# Designing a minibinder for the exodeoxyribonuclease 7 small subunit

The target was the exodeoxyribonuclease 7 small subunit from unclassified Gammaproteobacteria.

Target sequence: MNKKSKNPLSTFENDLQKMQTILEDIESNELNLEETIEKYKLGIELSKRCQKALEEAQQKIKIVSNEQKK

Starting minibinder: MAEEMTFEELIKEIKKEAKDDKSLLMLLSIFLFPYFPKRLEKMKEKIKKKIDKSPKLSEEEKIKMKEEIEEMHEEFYKEYVKNIEKLMR

Predicted structure:
Amino acid sequence: MNKKSKNPLSTFENDLQKMQTILEDIESNELNLEETIEKYKLGIELSKRCQKALEEAQQKIKIVSNEQKK
Amino acid sequence: MAEEMTFEELIKEIKKEAKDDKSLLMLLSIFLFPYFPKRLEKMKEKIKKKIDKSPKLSEEEKIKMKEEIEEMHEEFYKEYVKNIEKLMR
Repeated sequence: MNKKSKNPLSTFENDLQKMQTILEDIESNELNLEETIEKYKLGIELSKRCQKALEEAQQKIKIVSNEQKK
Repeated sequence: MAEEMTFEELIKEIKKEAKDDKSLLMLLSIFLFPYFPKRLEKMKEKIKKKIDKSPKLSEEEKIKMKEEIEEMHEEFYKEYVKNIEKLMR
């Protein structure tokens, strides 16, 4: 995925795809213990990044909403 | 199918139900609240079982590693719940 978009939703969708891949890798049981732990840590980081992307998008939408609400 | 949809199926349904960007964000927040913690908890439990079955780890190392994974997951969960609750407000 190219990172040419600065849209928080695009970042969120990219991180979701990475998270799905991590989950599939772990479920396949092809990873050793150390690799599984590293993927789990990446999953945690991706979840936090997804939350930040949603929060940023929500703040952007709230600003537009507030300006139009009158 | 036990009420657990694949990730792609759930995202597709959320996009179909969302009428605008705000609705999409709200639905994604609601879905992510149980989804990521539930999946990461299953991964944590799988890792703990792999730790227990490792022939290379002493019993003390197994206990320590399992405690580290539990702490990591607990910290994630506390932050995750706080952040999602703010998004849903």

All structures and binding effects described here were predicted by computation, and none were measured.

Trial 1. K22->E + F36->K changed two residues on the binder's second helix. K22 had rested on target I61, and F36 on target L16, M19, S47 and C50. With these mutations, predicted binding declined, so the starting design remained the parent sequence. E22 added a salt bridge to target K60, while K36 kept only M19 and hydrogen-bonded to target Q20. A charged lysine may have suited this largely nonpolar patch poorly.

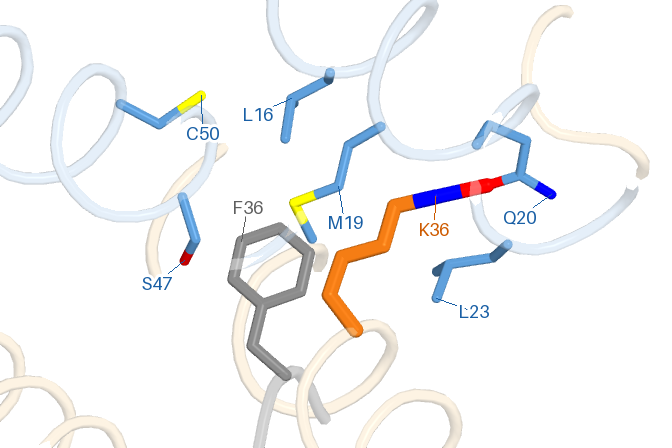
F36->K near target L16, M19, Q20, S47 and C50, with the old side chain in gray, the new one in orange and target residues in blue. The close-ups each come from a single predicted structure, whose polar contacts are dashed; the text follows the consensus of the predictions, so the two can differ.

Trial 2. L57->I altered a binder loop residue that only grazed target L33. Introducing it left predicted binding intact, and the parent sequence was retained. Isoleucine made the same glancing contact, so its different branching probably mattered little.

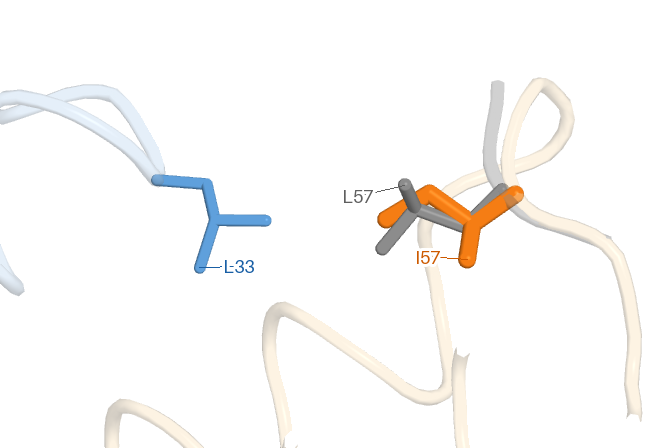
L57->I beside target L33.

Trial 3. L28->Y + S29->K + K50->M all fell on the second helix. L28 had lain against target F12 and L54, S29 had brushed target L54, and K50 had hydrogen-bonded to the backbone of target L31. The result was probably a better binder, and it became the parent sequence. Y28 covered target L9, F12 and E13, hydrogen-bonding to E13. K29 leaned on L54 and hydrogen-bonded to target Q58, while M50 settled against target N32, L33 and T36. Each plausibly fitted its surroundings more fully, but none was tested alone.

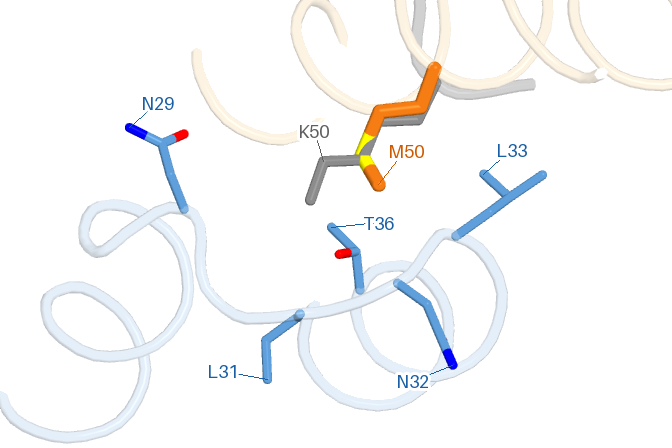
K50->M with target N29, L31, N32, L33 and T36.

Trial 4. K22->R replaced a lysine that now only skimmed target I61. With this mutation, predicted affinity stayed put, and so did the parent sequence. Arginine reached target I63 instead, apparently an even trade at the edge of the interface.

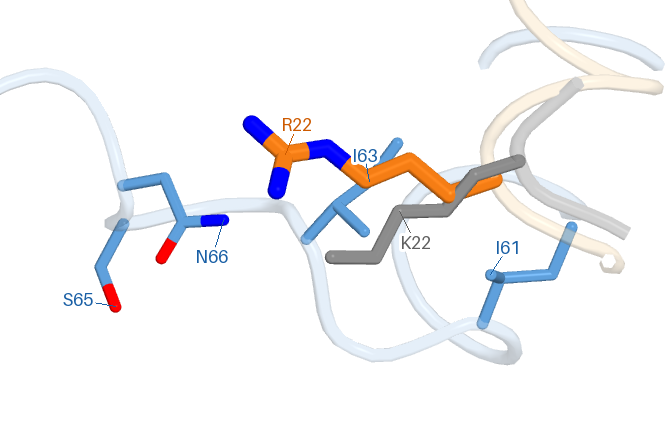
K22->R near target I61, I63, S65 and N66.

Trial 5. F7->Y + M43->Y + I47->Q spanned the first two helices. F7 had touched target L16 and Q20, M43 target L23, I26 and Y40, and I47 target T36, I37 and Y40. When these mutations entered the parent sequence, predicted binding fell sharply, and they were dropped. Y7 added target Q17, Y43 traded L23 for T36, and Q47 kept its neighbors while hydrogen-bonding to the T36 backbone. Burying polar groups among greasy side chains may have been costly, though the blame could not be divided.

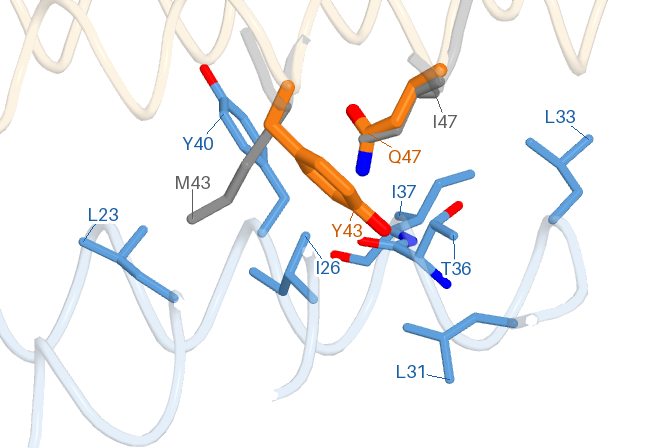
M43->Y + I47->Q among target L23, I26, T36, I37 and Y40.

Trial 6. F36->L + L40->M + I47->K ran along the second helix. F36 had contacted target L16 and M19, L40 target M19, Y40 and G43, and I47 target T36, I37 and Y40. Introducing the trio greatly lowered predicted binding, and the parent sequence stood. No reliable bound arrangement emerged, so there were no new contacts to read. A buried charge at position 47 was one suspect, since the previous trial had also made that position polar.

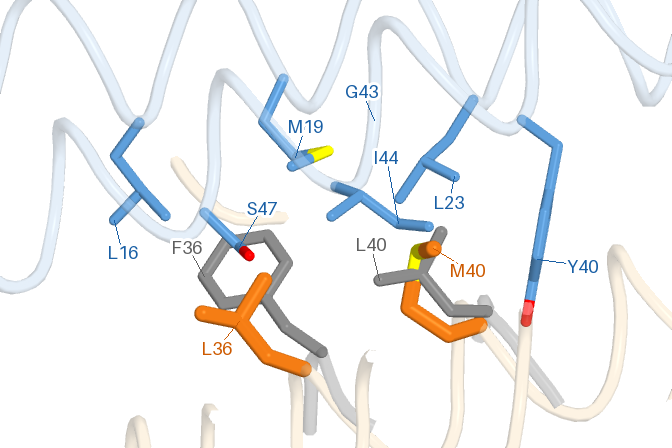
L40->M + F36->L with target L16, M19, Y40, G43 and I44.

Trial 7. K22->I + H73->W changed the lysine skimming target I61 and a third-helix histidine hydrogen-bonded to target Y40. This was probably a neutral change for binding, and it was not kept. I22 lightly touched target I61 and S65, and W73 still hydrogen-bonded to Y40, now through a backbone atom. Neither larger hydrophobic surface seemed to find much to bury itself against.

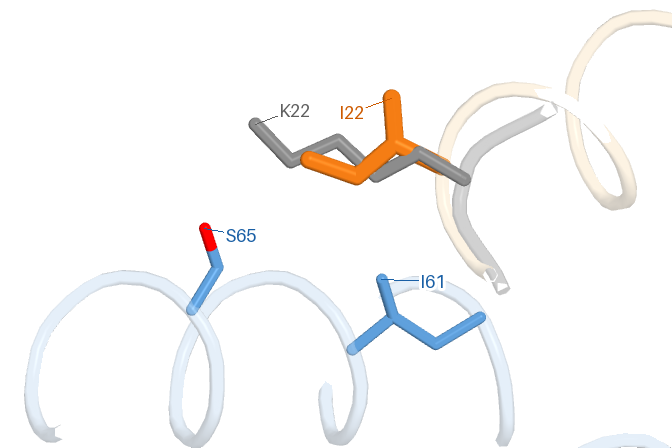
K22->I near target I61 and S65.

Trial 8. D21->M + N83->S + L87->S altered the second and third helices. D21 had rested on target I61, N83 had hydrogen-bonded to target Q51, and L87 had met target L54, E55 and Q58. With all three mutations, expected affinity stayed about the same, leaving the parent sequence in place. M21 extended to target P8 and L9, S83 preserved the bond to Q51, and S87 only brushed Q58. Gains and losses may have canceled, or these positions may simply have been tolerant.

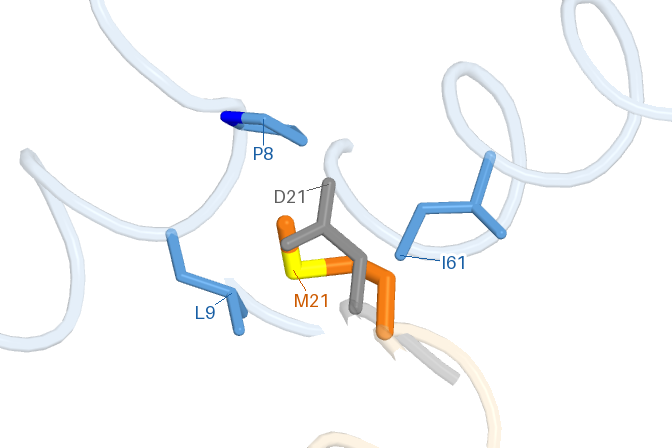
D21->M with target P8, L9 and I61.

Trial 9. R39->I replaced a second-helix arginine that lay on target L23 and formed a salt bridge with target E27. When it was introduced, predicted binding improved, making this the new parent sequence. I39 kept L23 without the salt bridge, and elsewhere binder L25 regained target L9. A compact hydrophobic side chain probably suited the leucine better than a long charged one, and an exposed salt bridge often contributes little because water competes for both charges.

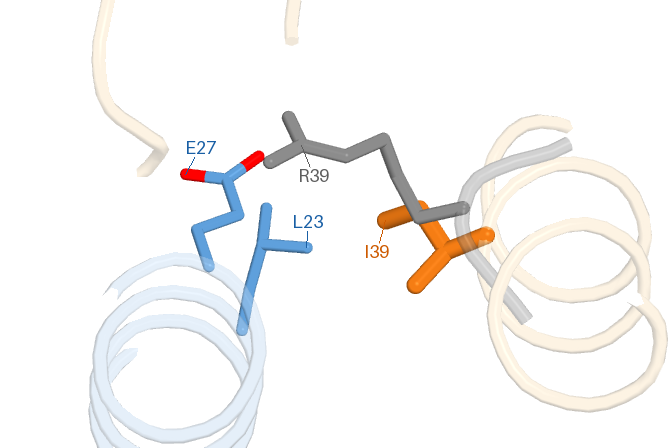
R39->I beside target L23 and E27.

Trial 10. L40->V + I51->Y + I69->W changed three aliphatic residues. Binder L40 had sat against target Y40, G43 and I44, I51 against target L33, and I69 against target I37. Introducing them lowered predicted binding, so they were discarded. V40 reached only I44, Y51 scarcely met L33, and W69 moved from I37 to target Y40. Valine was probably too short and the aromatic rings awkwardly large, though their effects were not separated.

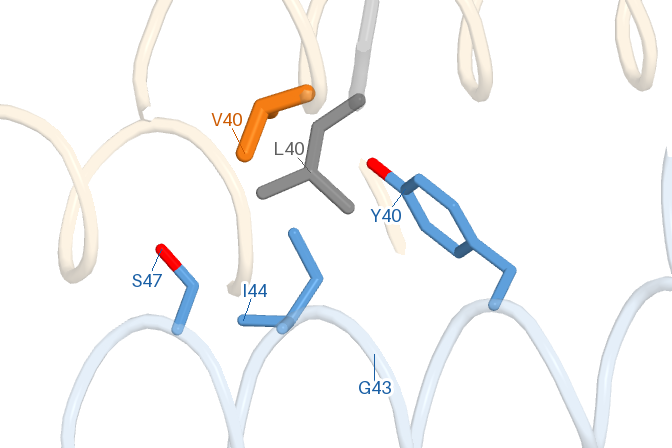
L40->V with target Y40, G43, I44 and S47.

Trial 11. K22->E + F36->Q revisited the lysine on target I61 and the phenylalanine on target L16, M19, S47 and C50. The pair probably made a better binder, and it became the parent sequence. E22 stayed on I61, while Q36 kept M19 and hydrogen-bonded to target S47 and Q51. An uncharged amide may have satisfied these polar neighbors in a way lysine had not in trial 1. Both trials included K22->E, but their parent sequences differed, so the credit remained uncertain.

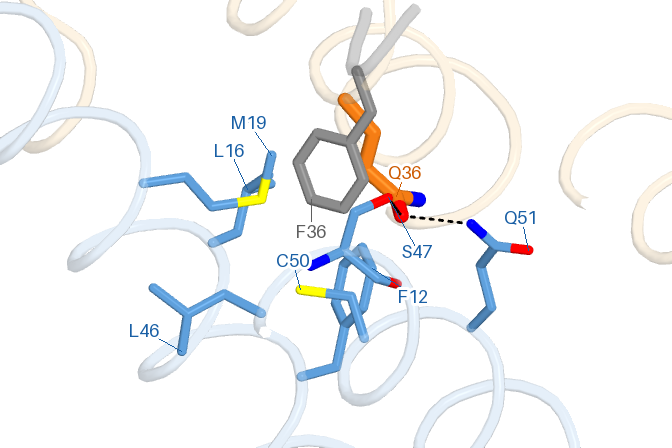
F36->Q among target L16, M19, S47, C50 and Q51.

Trial 12. Y80->E replaced a third-helix tyrosine in only faint contact with target Q51. With this mutation, predicted affinity decreased, and the parent sequence was kept. E80 touched Q51 just as faintly, so its own contacts did not explain the decline. Binder Q36 lost its hydrogen bond to Q51, however, suggesting that the tyrosine had helped organize its neighbors.

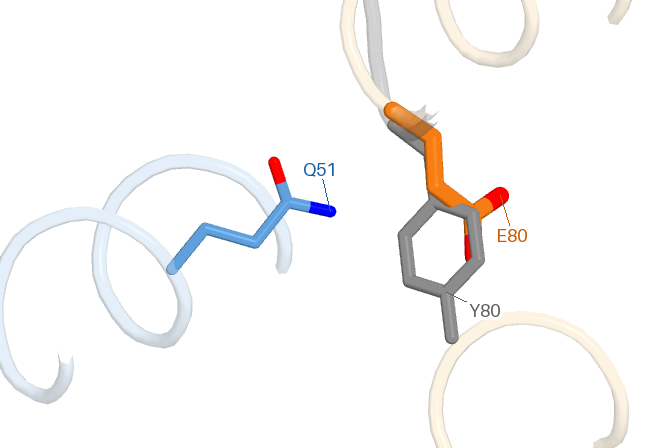
Y80->E beside target Q51.

Trial 13. I39->K changed the isoleucine that by now lay against target M19, Q20 and L23. When it entered the parent sequence, predicted binding declined, so isoleucine stayed. K39 retained only L23, and binder Q36 again lost its bond to target Q51. Together with trial 9, this suggested that the site preferred a hydrophobic side chain to a positive one.

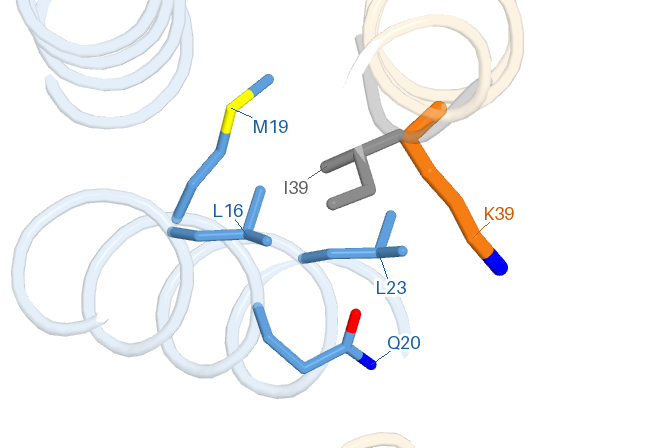
I39->K with target L16, M19, Q20 and L23.

Trial 14. L87->M altered a residue near the binder's C-terminus that rested on target L54 and Q58. Introducing it left predicted binding essentially unchanged, and it was not carried forward. Methionine held L54 but not Q58, consistent with a forgiving position at the rim.

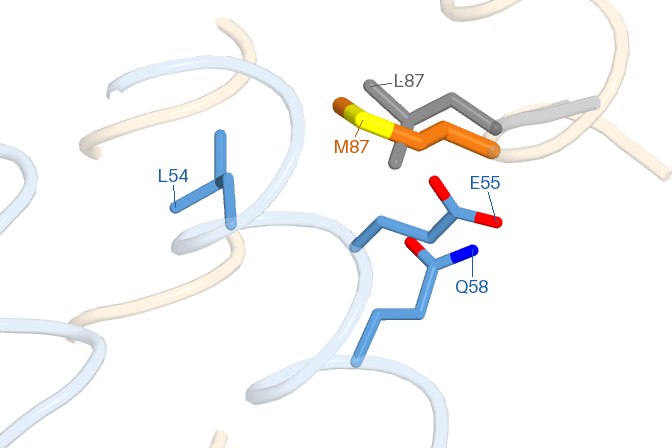
L87->M near target L54, E55 and Q58.

Trial 15. D21->E + F76->E changed the aspartate on target I61 and a third-helix phenylalanine seated against target I44 and S47. This was probably a much worse binder, and the parent sequence remained. E21 still touched I61, but E76 made no stable contact with the target, and the binder shifted its position. Replacing a ring with a charge beside I44 may have removed a hydrophobic anchor.

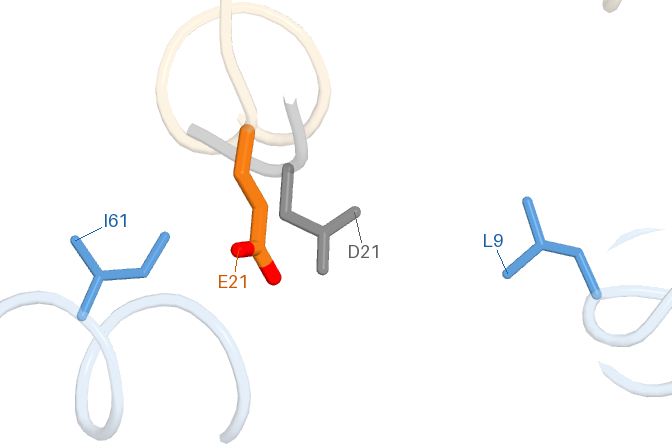
D21->E, one of the two mutations, near target L9 and I61.

Trial 16. D21->E alone lengthened the acidic side chain resting on target I61. With this mutation, predicted affinity held steady, and the parent sequence was retained. E21 kept the same contact. Since it appeared harmless by itself, F76->E was the likely cause of the large decline in trial 15.

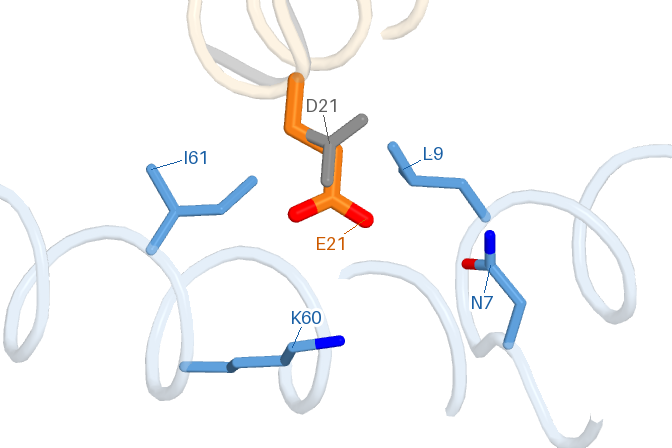
D21->E with target N7, L9, K60 and I61.

The best design overall came from trial 11 and carried K22->E + L28->Y + S29->K + F36->Q + R39->I + K50->M. It was predicted to bind far better than the starting design, with a confidently modelled interface.

Final minibinder: MAEEMTFEELIKEIKKEAKDDESLLMLYKIFLFPYQPKILEKMKEKIKKMIDKSPKLSEEEKIKMKEEIEEMHEEFYKEYVKNIEKLMR

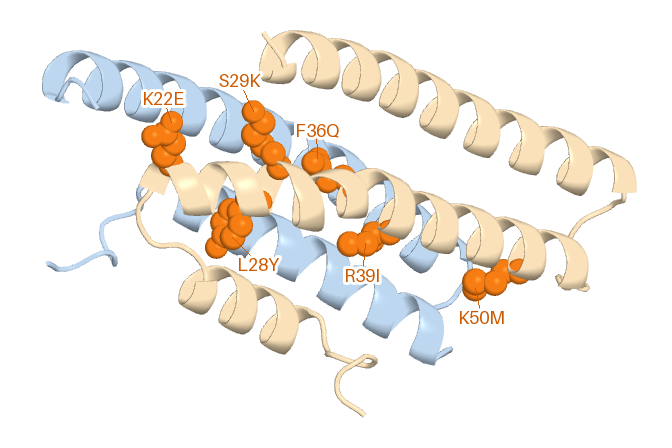
The final complex, with the target in pale blue, the binder in pale orange and side chains that differ from the start as orange spheres.

The predictions favored a binder whose second helix laid a mostly hydrophobic face along the target's helices, supported by the third. The clearest preferences were isoleucine over arginine or lysine at binder position 39, against target L23, and phenylalanine over glutamate at 76, against target I44. Evidence from combined mutations also favored keeping binder L40, M43, I47, I51 and I69 around target L23, L33, I37, Y40 and I44, along with M50 against target L33 and T36.

Polar groups were favored where they found partners: binder Y28 with target E13, K29 with target Q58, and Q36 with target S47 and Q51, although none was tested alone. Binder Y80 was worth keeping despite its slight contact, while positions 21, 22, 57 and 87 appeared tolerant. The predictions argued against charges at 39, 76 and 80 and, less certainly, against lysine at 36, polar residues at 47, a shorter side chain at 40, and bulky rings at 43, 51 and 69.